# Shaping a minibinder against a phage gp6-like head-tail connector protein

Target, a phage gp6-like head-tail connector protein from Eubacteriales (possibly one domain of it): MNLVQTVPPAVEPLSLQEVKDYLRVDDDTDTSEDQYLGALITAAREYCESFQNRAYITQTWQMSFDYWPSYAINIPRGNLQRITSVSYKNSSGVVTTLTETLQYVVSTRGVLGRISPPYAQPWPPFIPFPLDAVVIEFVCGYGDTEESVPEKVKQAMKLLVNHWYENRTPLTELKQAPAEIAFTVSALLWQDRIVVA

Starting minibinder, 88 residues: MSLKEMKKIFKQAYKVVKKNKDDLSMNKNLLVGLKNNVMDFAGDKSEKEKQKELKKLEKKIKKMSDKELLKELKKIEKEFEKILKKKQ

Co-folded model of the target and the binder:
Amino acid sequence: MNLVQTVPPAVEPLSLQEVKDYLRVDDDTDTSEDQYLGALITAAREYCESFQNRAYITQTWQMSFDYWPSYAINIPRGNLQRITSVSYKNSSGVVTTLTETLQYVVSTRGVLGRISPPYAQPWPPFIPFPLDAVVIEFVCGYGDTEESVPEKVKQAMKLLVNHWYENRTPLTELKQAPAEIAFTVSALLWQDRIVVA
Amino acid sequence: MSLKEMKKIFKQAYKVVKKNKDDLSMNKNLLVGLKNNVMDFAGDKSEKEKQKELKKLEKKIKKMSDKELLKELKKIEKEFEKILKKKQ
Repeated sequence: MNLVQTVPPAVEPLSLQEVKDYLRVDDDTDTSEDQYLGALITAAREYCESFQNRAYITQTWQMSFDYWPSYAINIPRGNLQRITSVSYKNSSGVVTTLTETLQYVVSTRGVLGRISPPYAQPWPPFIPFPLDAVVIEFVCGYGDTEESVPEKVKQAMKLLVNHWYENRTPLTELKQAPAEIAFTVSALLWQDRIVVA
Repeated sequence: MSLKEMKKIFKQAYKVVKKNKDDLSMNKNLLVGLKNNVMDFAGDKSEKEKQKELKKLEKKIKKMSDKELLKELKKIEKEFEKILKKKQ
């Protein structure tokens, strides 16, 4: 399975000003670090999203398979808002797009969204294009604005940004939680973490 | 995890609680999460038993001031320290 973000969130859960206030940067007219702080905010969001297997602000992803992986297919990011397309590409390169309700159904009752064929139908059989022949595009997130994001997430993001800022962490090193703050960050994030088996 | 690493973790936790004095609800959430992490590290409780202990802690800290929360954080740190010494 391949998983790719196709439309990033329109805003971050924290504004630049909220972060400056938390860090107690006293000179609001000093914009020399704005680009660095913006990068820290994005890195903190991506870290927390990856930790929880959740999208915070509405965003679009594509998942792909070489063929139909199972009858019920789990959507690996919560909360699922909707499926925008389900398609497959045959050996001749022809793409067929399925119709929701007629050719697949969507469930959002569980922790993860799921899709399957309708009652008593298989996924359409086909001779696949070599790689990534099945593509599912979906929209996920808590909502469209920072107000939809839980405060625990915002606090966890503030801790990460503060830690990286105080330690002058280079932008190339932001993909991993430093051991000394990871325990505290996980304490805020653990309860709403989605476990993906 | 070494004792040195544990003390470094709690040094950061104290900084967070002190920095967020005006957000008591968030500091209470942090304490509950830290308690859960300590119980997970100990590995001696079922999920049901952990949830019972967490609800007990939530009830205990509901009316606490920022100073009382710092004292409670100290108790959690000492609990973790004791577990680390047993596991050596």

The site is mostly helical. Target F183, A187, L188 and W190 offer a hydrophobic surface, while E151, K152, Q155 and E180 supply polar and charged groups. The binder meets them mainly with helices 1 and 2, helped by L54 from helix 3 and F80 from helix 4.

Every structure and binding effect here is computed, not measured. Each variant is built on the best design so far, which I call the template, and compared with it. Mutations are always in the binder, and target residues are labelled as such.

## Helix 1 beside target Y22

From what the model says, K19E likely enhances binding. K19 lies against target Y22 and hydrogen-bonds to its backbone, whereas the glutamate hardly reaches it. Elsewhere, V16 picks up target Q155, N29 moves from target K152 to Q191, N37 loses target A187, and E5 comes near the like-charged target E180. These mixed changes don't clearly explain the gain. K19E enters the template.

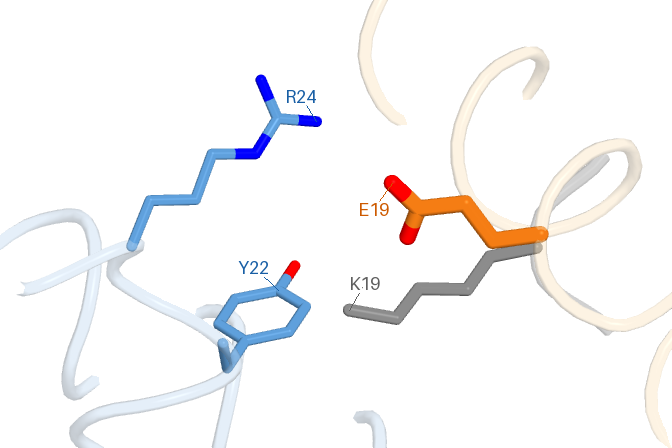
K19E near target Y22 and R24, with the old binder laid onto the new pose (old side chain gray, new one orange, target residues blue). Dashes in these pictures mark polar contacts in a single prediction; the description keeps to bonds found in a majority of the models.

## Around target W190

Together, V32A and L54W are predicted to weaken binding. On helix 3, tryptophan rests on target W190 as leucine does. On helix 2, alanine gives up valine's faint contact with that ring, and E58 also loses its hydrogen bond to target Q191. The bulky indole may disturb this corner, but the two mutations can't be separated. Neither is kept.

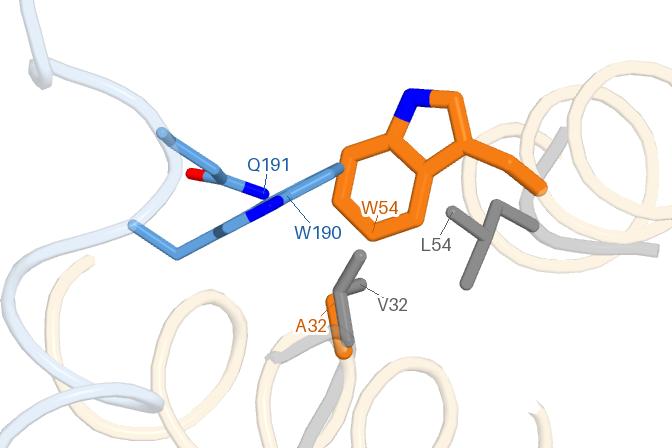
L54W and V32A beside target W190 and Q191.

Q51L is probably a neutral change. Neither glutamine nor leucine at this helix 3 position makes lasting contact with the target, so the added hydrophobicity presumably has nothing to act on. The template keeps Q51.

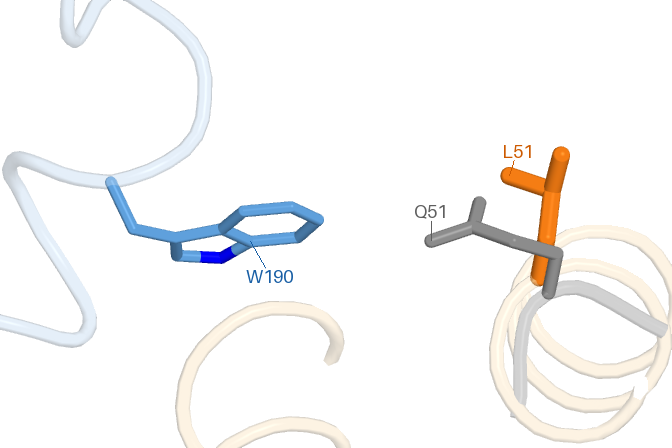
Q51L, shown with target W190.

## Helices 1 and 2 at target F183

As a result of I9V and V38I, predicted affinity rises. Valine at position 9 keeps isoleucine's contacts with target E180 and F183. At position 38, valine only grazes target F183, while the longer isoleucine sits against it. M1 also gains target A179. Moving a methyl group's worth of bulk from helix 1 to helix 2 may fit the aromatic ring better. Both mutations are carried forward and share the credit.

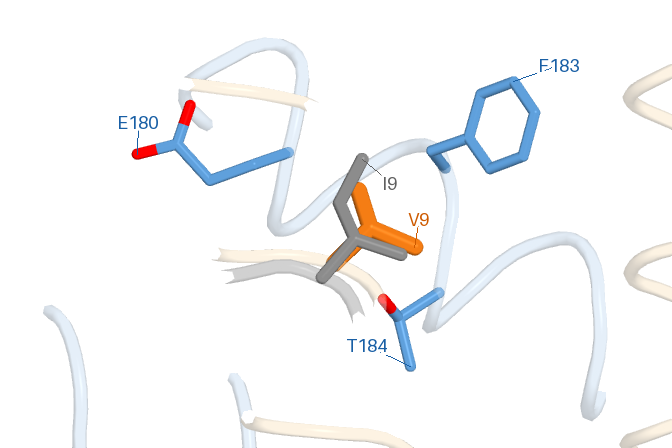
I9V among target E180, F183 and T184.

## Along helix 2, from target K152 to S186

After M26L and N29Q, the binder likely binds as before. Leucine keeps methionine's contact with target K152 but trades target Q155 for E151. Glutamine, one methylene longer than asparagine, still meets target Q191 and adds a hydrogen bond to target K152. That bond may do little more than replace one with water. The template is unchanged.

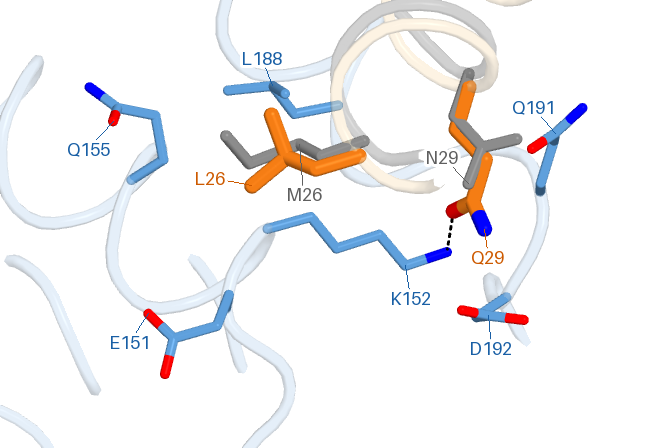
M26L and N29Q with target E151, K152, Q155 and Q191.

Versus the template, the variant with L30I and V32A is probably the weaker binder. Position 30 still contacts target L188, and position 32 loses its light touch on target W190. On helix 1, Q12 gains a hydrogen bond to target T184, but K8 loses its salt bridge with target E180. Beta-branched isoleucine may seat helix 2 differently, though V32A, shared with the L54W variant, is also a suspect. Both are dropped.

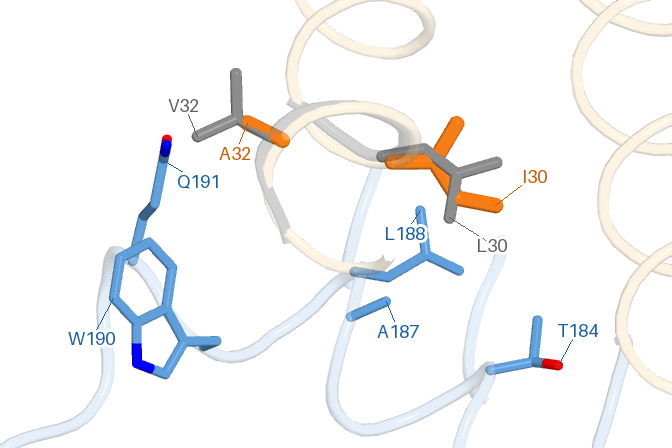
L30I and V32A with target T184, L188, W190 and Q191.

According to the model, E5P with L30Q greatly diminishes binding. In the template, E5 sits near target E180 and L30 leans on target L188. The variant can't be placed reliably, so there are no new contacts to read. Proline could distort helix 1, and glutamine puts a polar amide at a hydrophobic contact. Neither goes forward.

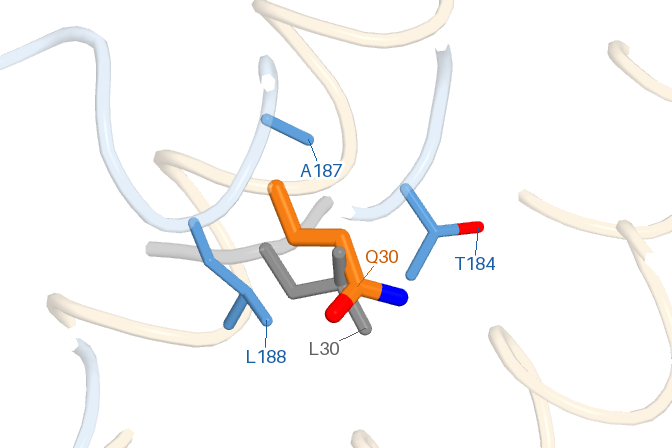
L30Q with target T184, A187 and L188.

## The target helix from A179 to W190

The predicted effect of N37H and F80Y is to weaken binding severely. N37 on helix 2 lies against target F183 and hydrogen-bonds both to its backbone and to target S186. F80 meets the same phenylalanine from helix 4. The model finds no trustworthy arrangement for this variant. Histidine may not reproduce the amide's geometry, or tyrosine's hydroxyl may lack room. The template stands.

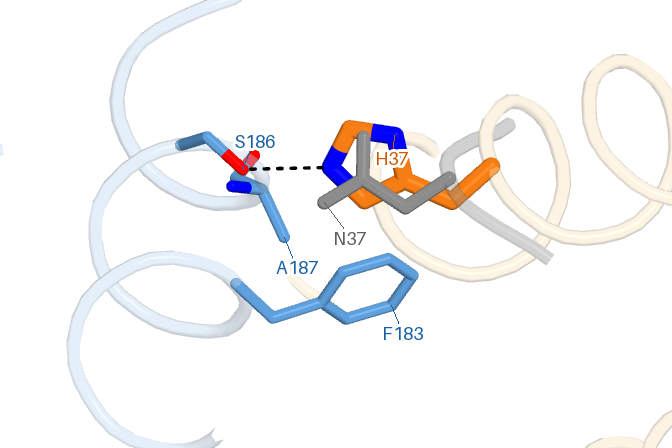
N37H with target F183, S186 and A187.

Q12H plus L54A probably makes a much worse binder. Where glutamine only skims the surface, histidine contacts target E180, I181 and T184 and hydrogen-bonds to the last. K15 also gains a salt bridge with target E166. However, alanine no longer reaches target W190, K8 loses its bridge to target E180, and M1 leaves target A179. The losses plausibly outweigh the gains, and the pair is discarded.

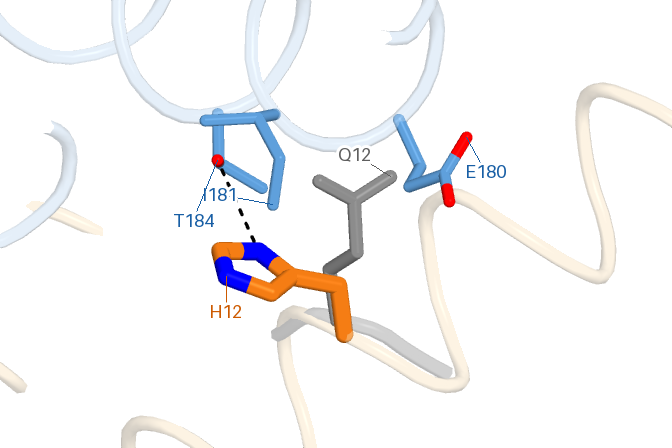
Q12H near target E180, I181 and T184, with the old binder laid onto the new pose.

With M1G and L30H, much of the predicted affinity is lost. Glycine removes the side chain that covers target A179 and F183, and histidine puts a polar ring where leucine meets target L188. No dependable complex emerges. The parallel with L30Q suggests that position 30 needs a nonpolar residue, although both variants carry a second mutation. The template keeps M1 and L30.

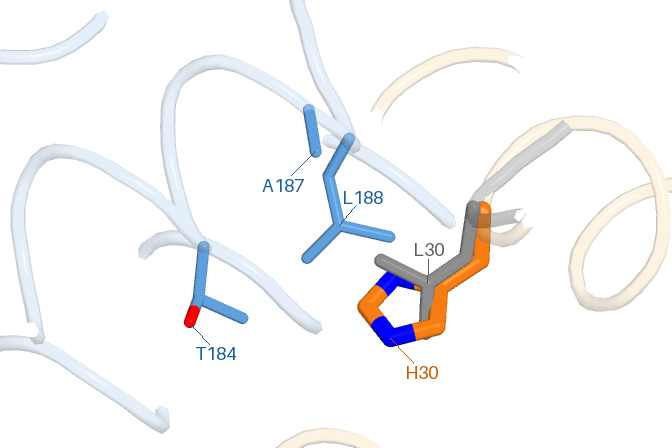
L30H near target T184, A187 and L188, with the variant laid onto the earlier design's pose.

## Between target K152 and E180

After Q12M and M26L, the binder likely binds tighter. Methionine settles against target E180, I181 and T184, which glutamine only brushes, and its flexible nonpolar chain should suit the isoleucine and the threonine methyl. L26 again exchanges target Q155 for E151 while keeping target K152. Since M26L is neutral alongside N29Q, Q12M is the likelier contributor, but no variant isolates it. Both join the template.

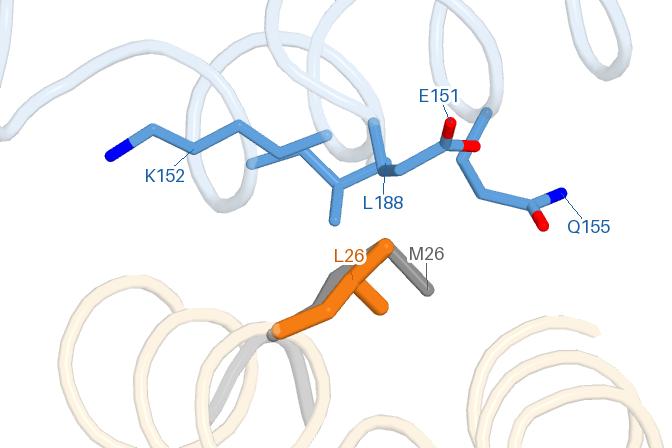
M26L among target E151, K152, Q155 and L188.

Compared with this template, the E5Q and V16I variant is probably an equally good binder. Glutamine replaces a like-charge approach to target E180 with a hydrogen bond. Isoleucine keeps valine's contacts with target Q155 and L159, and M12 now reaches target L159 too. The contacts look favorable and don't explain the tie. Neither mutation is adopted.

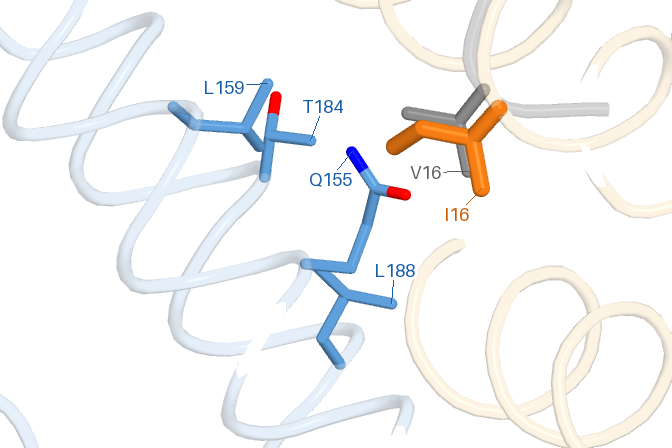
V16I with target Q155, L159, T184 and L188.

## The binder's N-terminus and helix 1

From what the model says, V9N likely has no real effect on binding. Valine contacts target E180 and F183, while asparagine is modelled hydrogen-bonding to the target backbone between A179 and T184 and touching target I181 and F183. Meanwhile, K8 loses its salt bridge and M1 loses target A179. Those losses, plus the cost of stripping water from an amide, may cancel the new bonds. V9 stays.

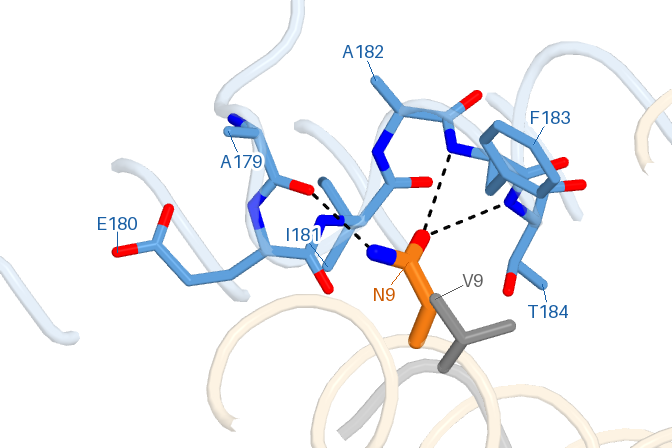
V9N beside target A179 through T184.

M1I is expected to leave binding as it is. Isoleucine at the N-terminus keeps methionine's contact with target F183 but not with target A179, which suggests the latter matters little on its own. The template retains M1.

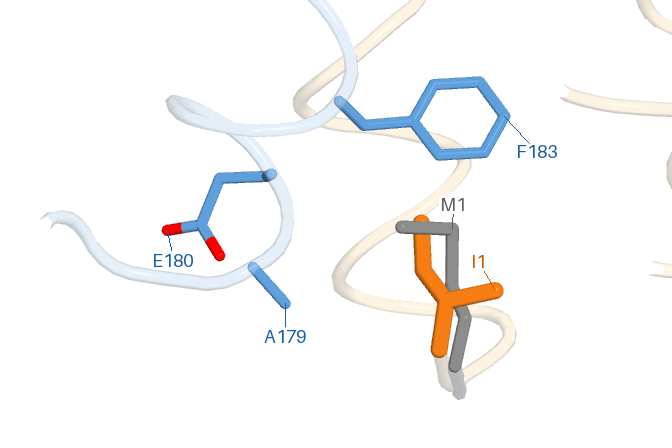
M1I with target A179, E180 and F183.

K15L comes out as a probably neutral change. The lysine on helix 1 makes only glancing contact with target Y22, and leucine finds no consistent partner, so little seems to be at stake. It isn't carried forward.

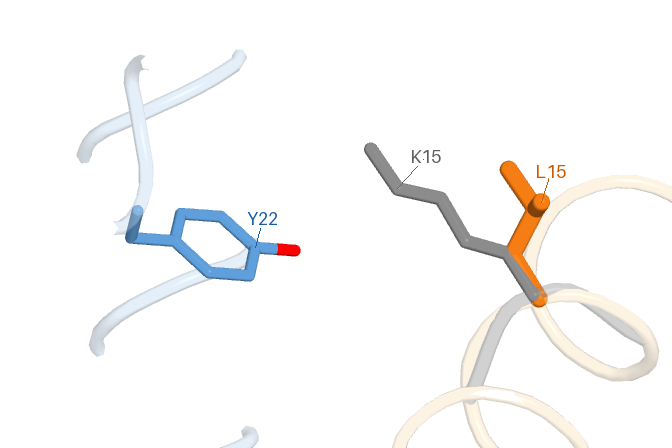
K15L, shown with target Y22.

As a result of E5D, predicted affinity is neither gained nor lost. The shorter aspartate stops resting against target E180, but its negative charge remains nearby. Taken with the E5Q variant, this suggests that the charge clash is not limiting. E5 remains.

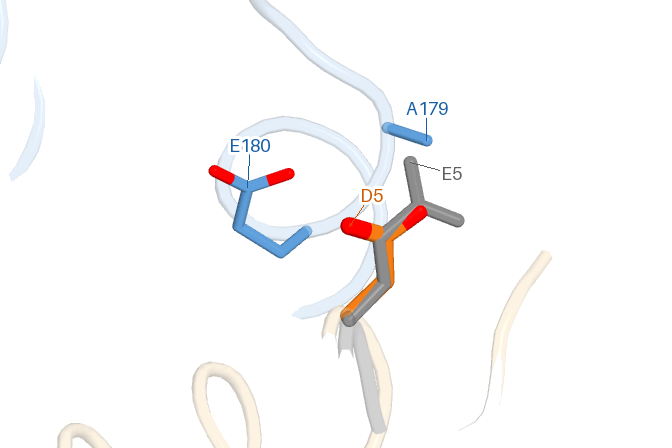
E5D beside target A179 and E180.

## Helices 1 and 2 facing target E151 and E180

After K8E and L26D, the binder likely binds far more loosely. Position 8 still touches target E180, but an acid replaces the lysine of the salt bridge. Aspartate at position 26 keeps target K152 and loses target E151. V16 comes away from target Q155 and L159, although M12 gains target L159 and L30 gains target A187. Repulsion from the target's glutamates is a reasonable guess, at either position or both. The template is unchanged.

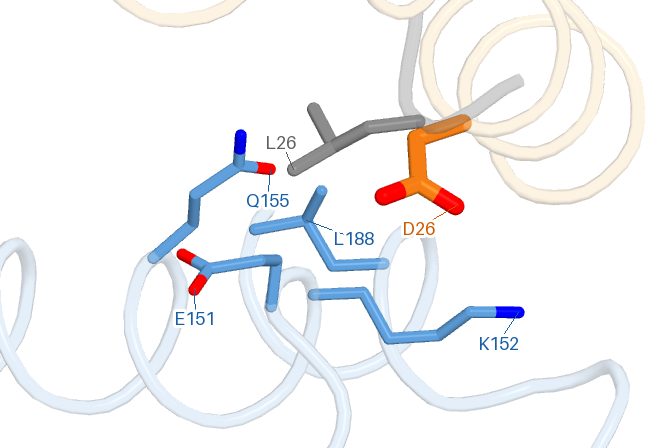
L26D with target E151, K152, Q155 and L188.

Versus the template, the V9I and M12E variant is probably the weaker binder. Position 9 keeps target E180 and F183, but glutamate at position 12 gives up methionine's close fit and merely grazes target L159 and I181. M1 also loses target A179. A carboxylate likely suits those nonpolar neighbors poorly, though the extra bulk at position 9 may contribute. Neither mutation is kept.

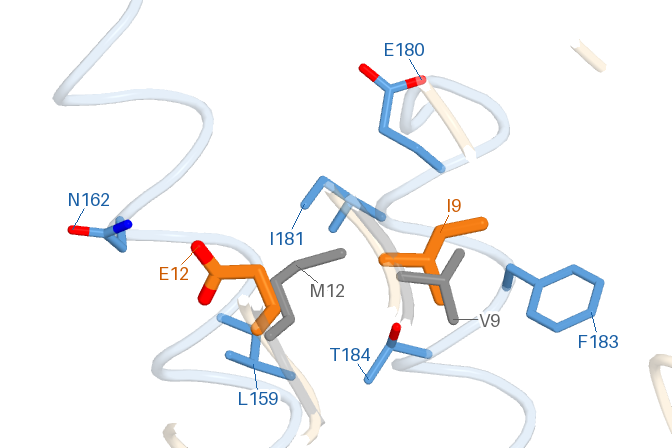
V9I and M12E with target L159, E180, I181, F183 and T184.

## The whole interface

The best design carries I9V, Q12M, K19E, M26L and V38I. It is predicted to bind far better than the start, with a confidently modelled interface.

Final sequence: MSLKEMKKVFKMAYKVVKENKDDLSLNKNLLVGLKNNIMDFAGDKSEKEKQKELKKLEKKIKKMSDKELLKELKKIEKEFEKILKKKQ

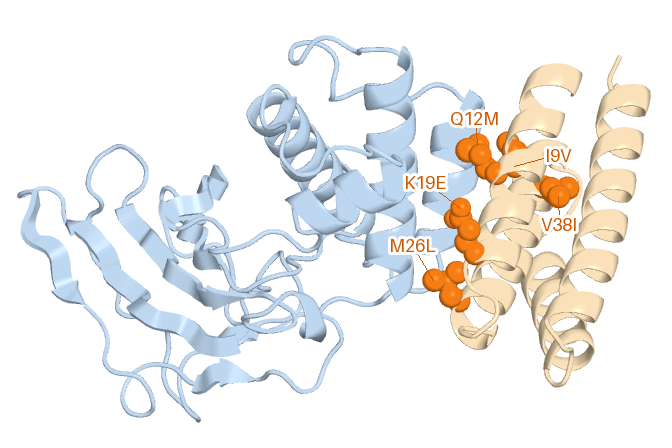
The final complex, with the target pale blue, the binder pale orange and side chains that differ from the start as orange spheres.

The predictions favor a nonpolar enclosure for target F183, built from M1, V9, L34, I38 and F80, together with L30 on target L188 and L54 on target W190. Methionine suits position 12, against target I181 and T184, and leucine is accepted at position 26. The polar residues worth preserving appear to be N37, for the target F183 backbone and S186, and K8, for target E180. N20 adds a hydrogen bond to target Q155, and N29 and E58 bond to target Q191. At position 19, glutamate is preferred to lysine, for unclear reasons.

The predictions disfavor polar residues at position 30, acids at positions 8, 12 and 26, proline at 5, glycine at 1, alanine at 32, and the replacements tried for N37, L54 and F80. Each of these warnings rests on paired mutations, so treat it as provisional. Positions 1, 5, 9, 15, 16 and 51 tolerate some substitutions, and extra hydrogen bonds do not reliably improve predicted binding.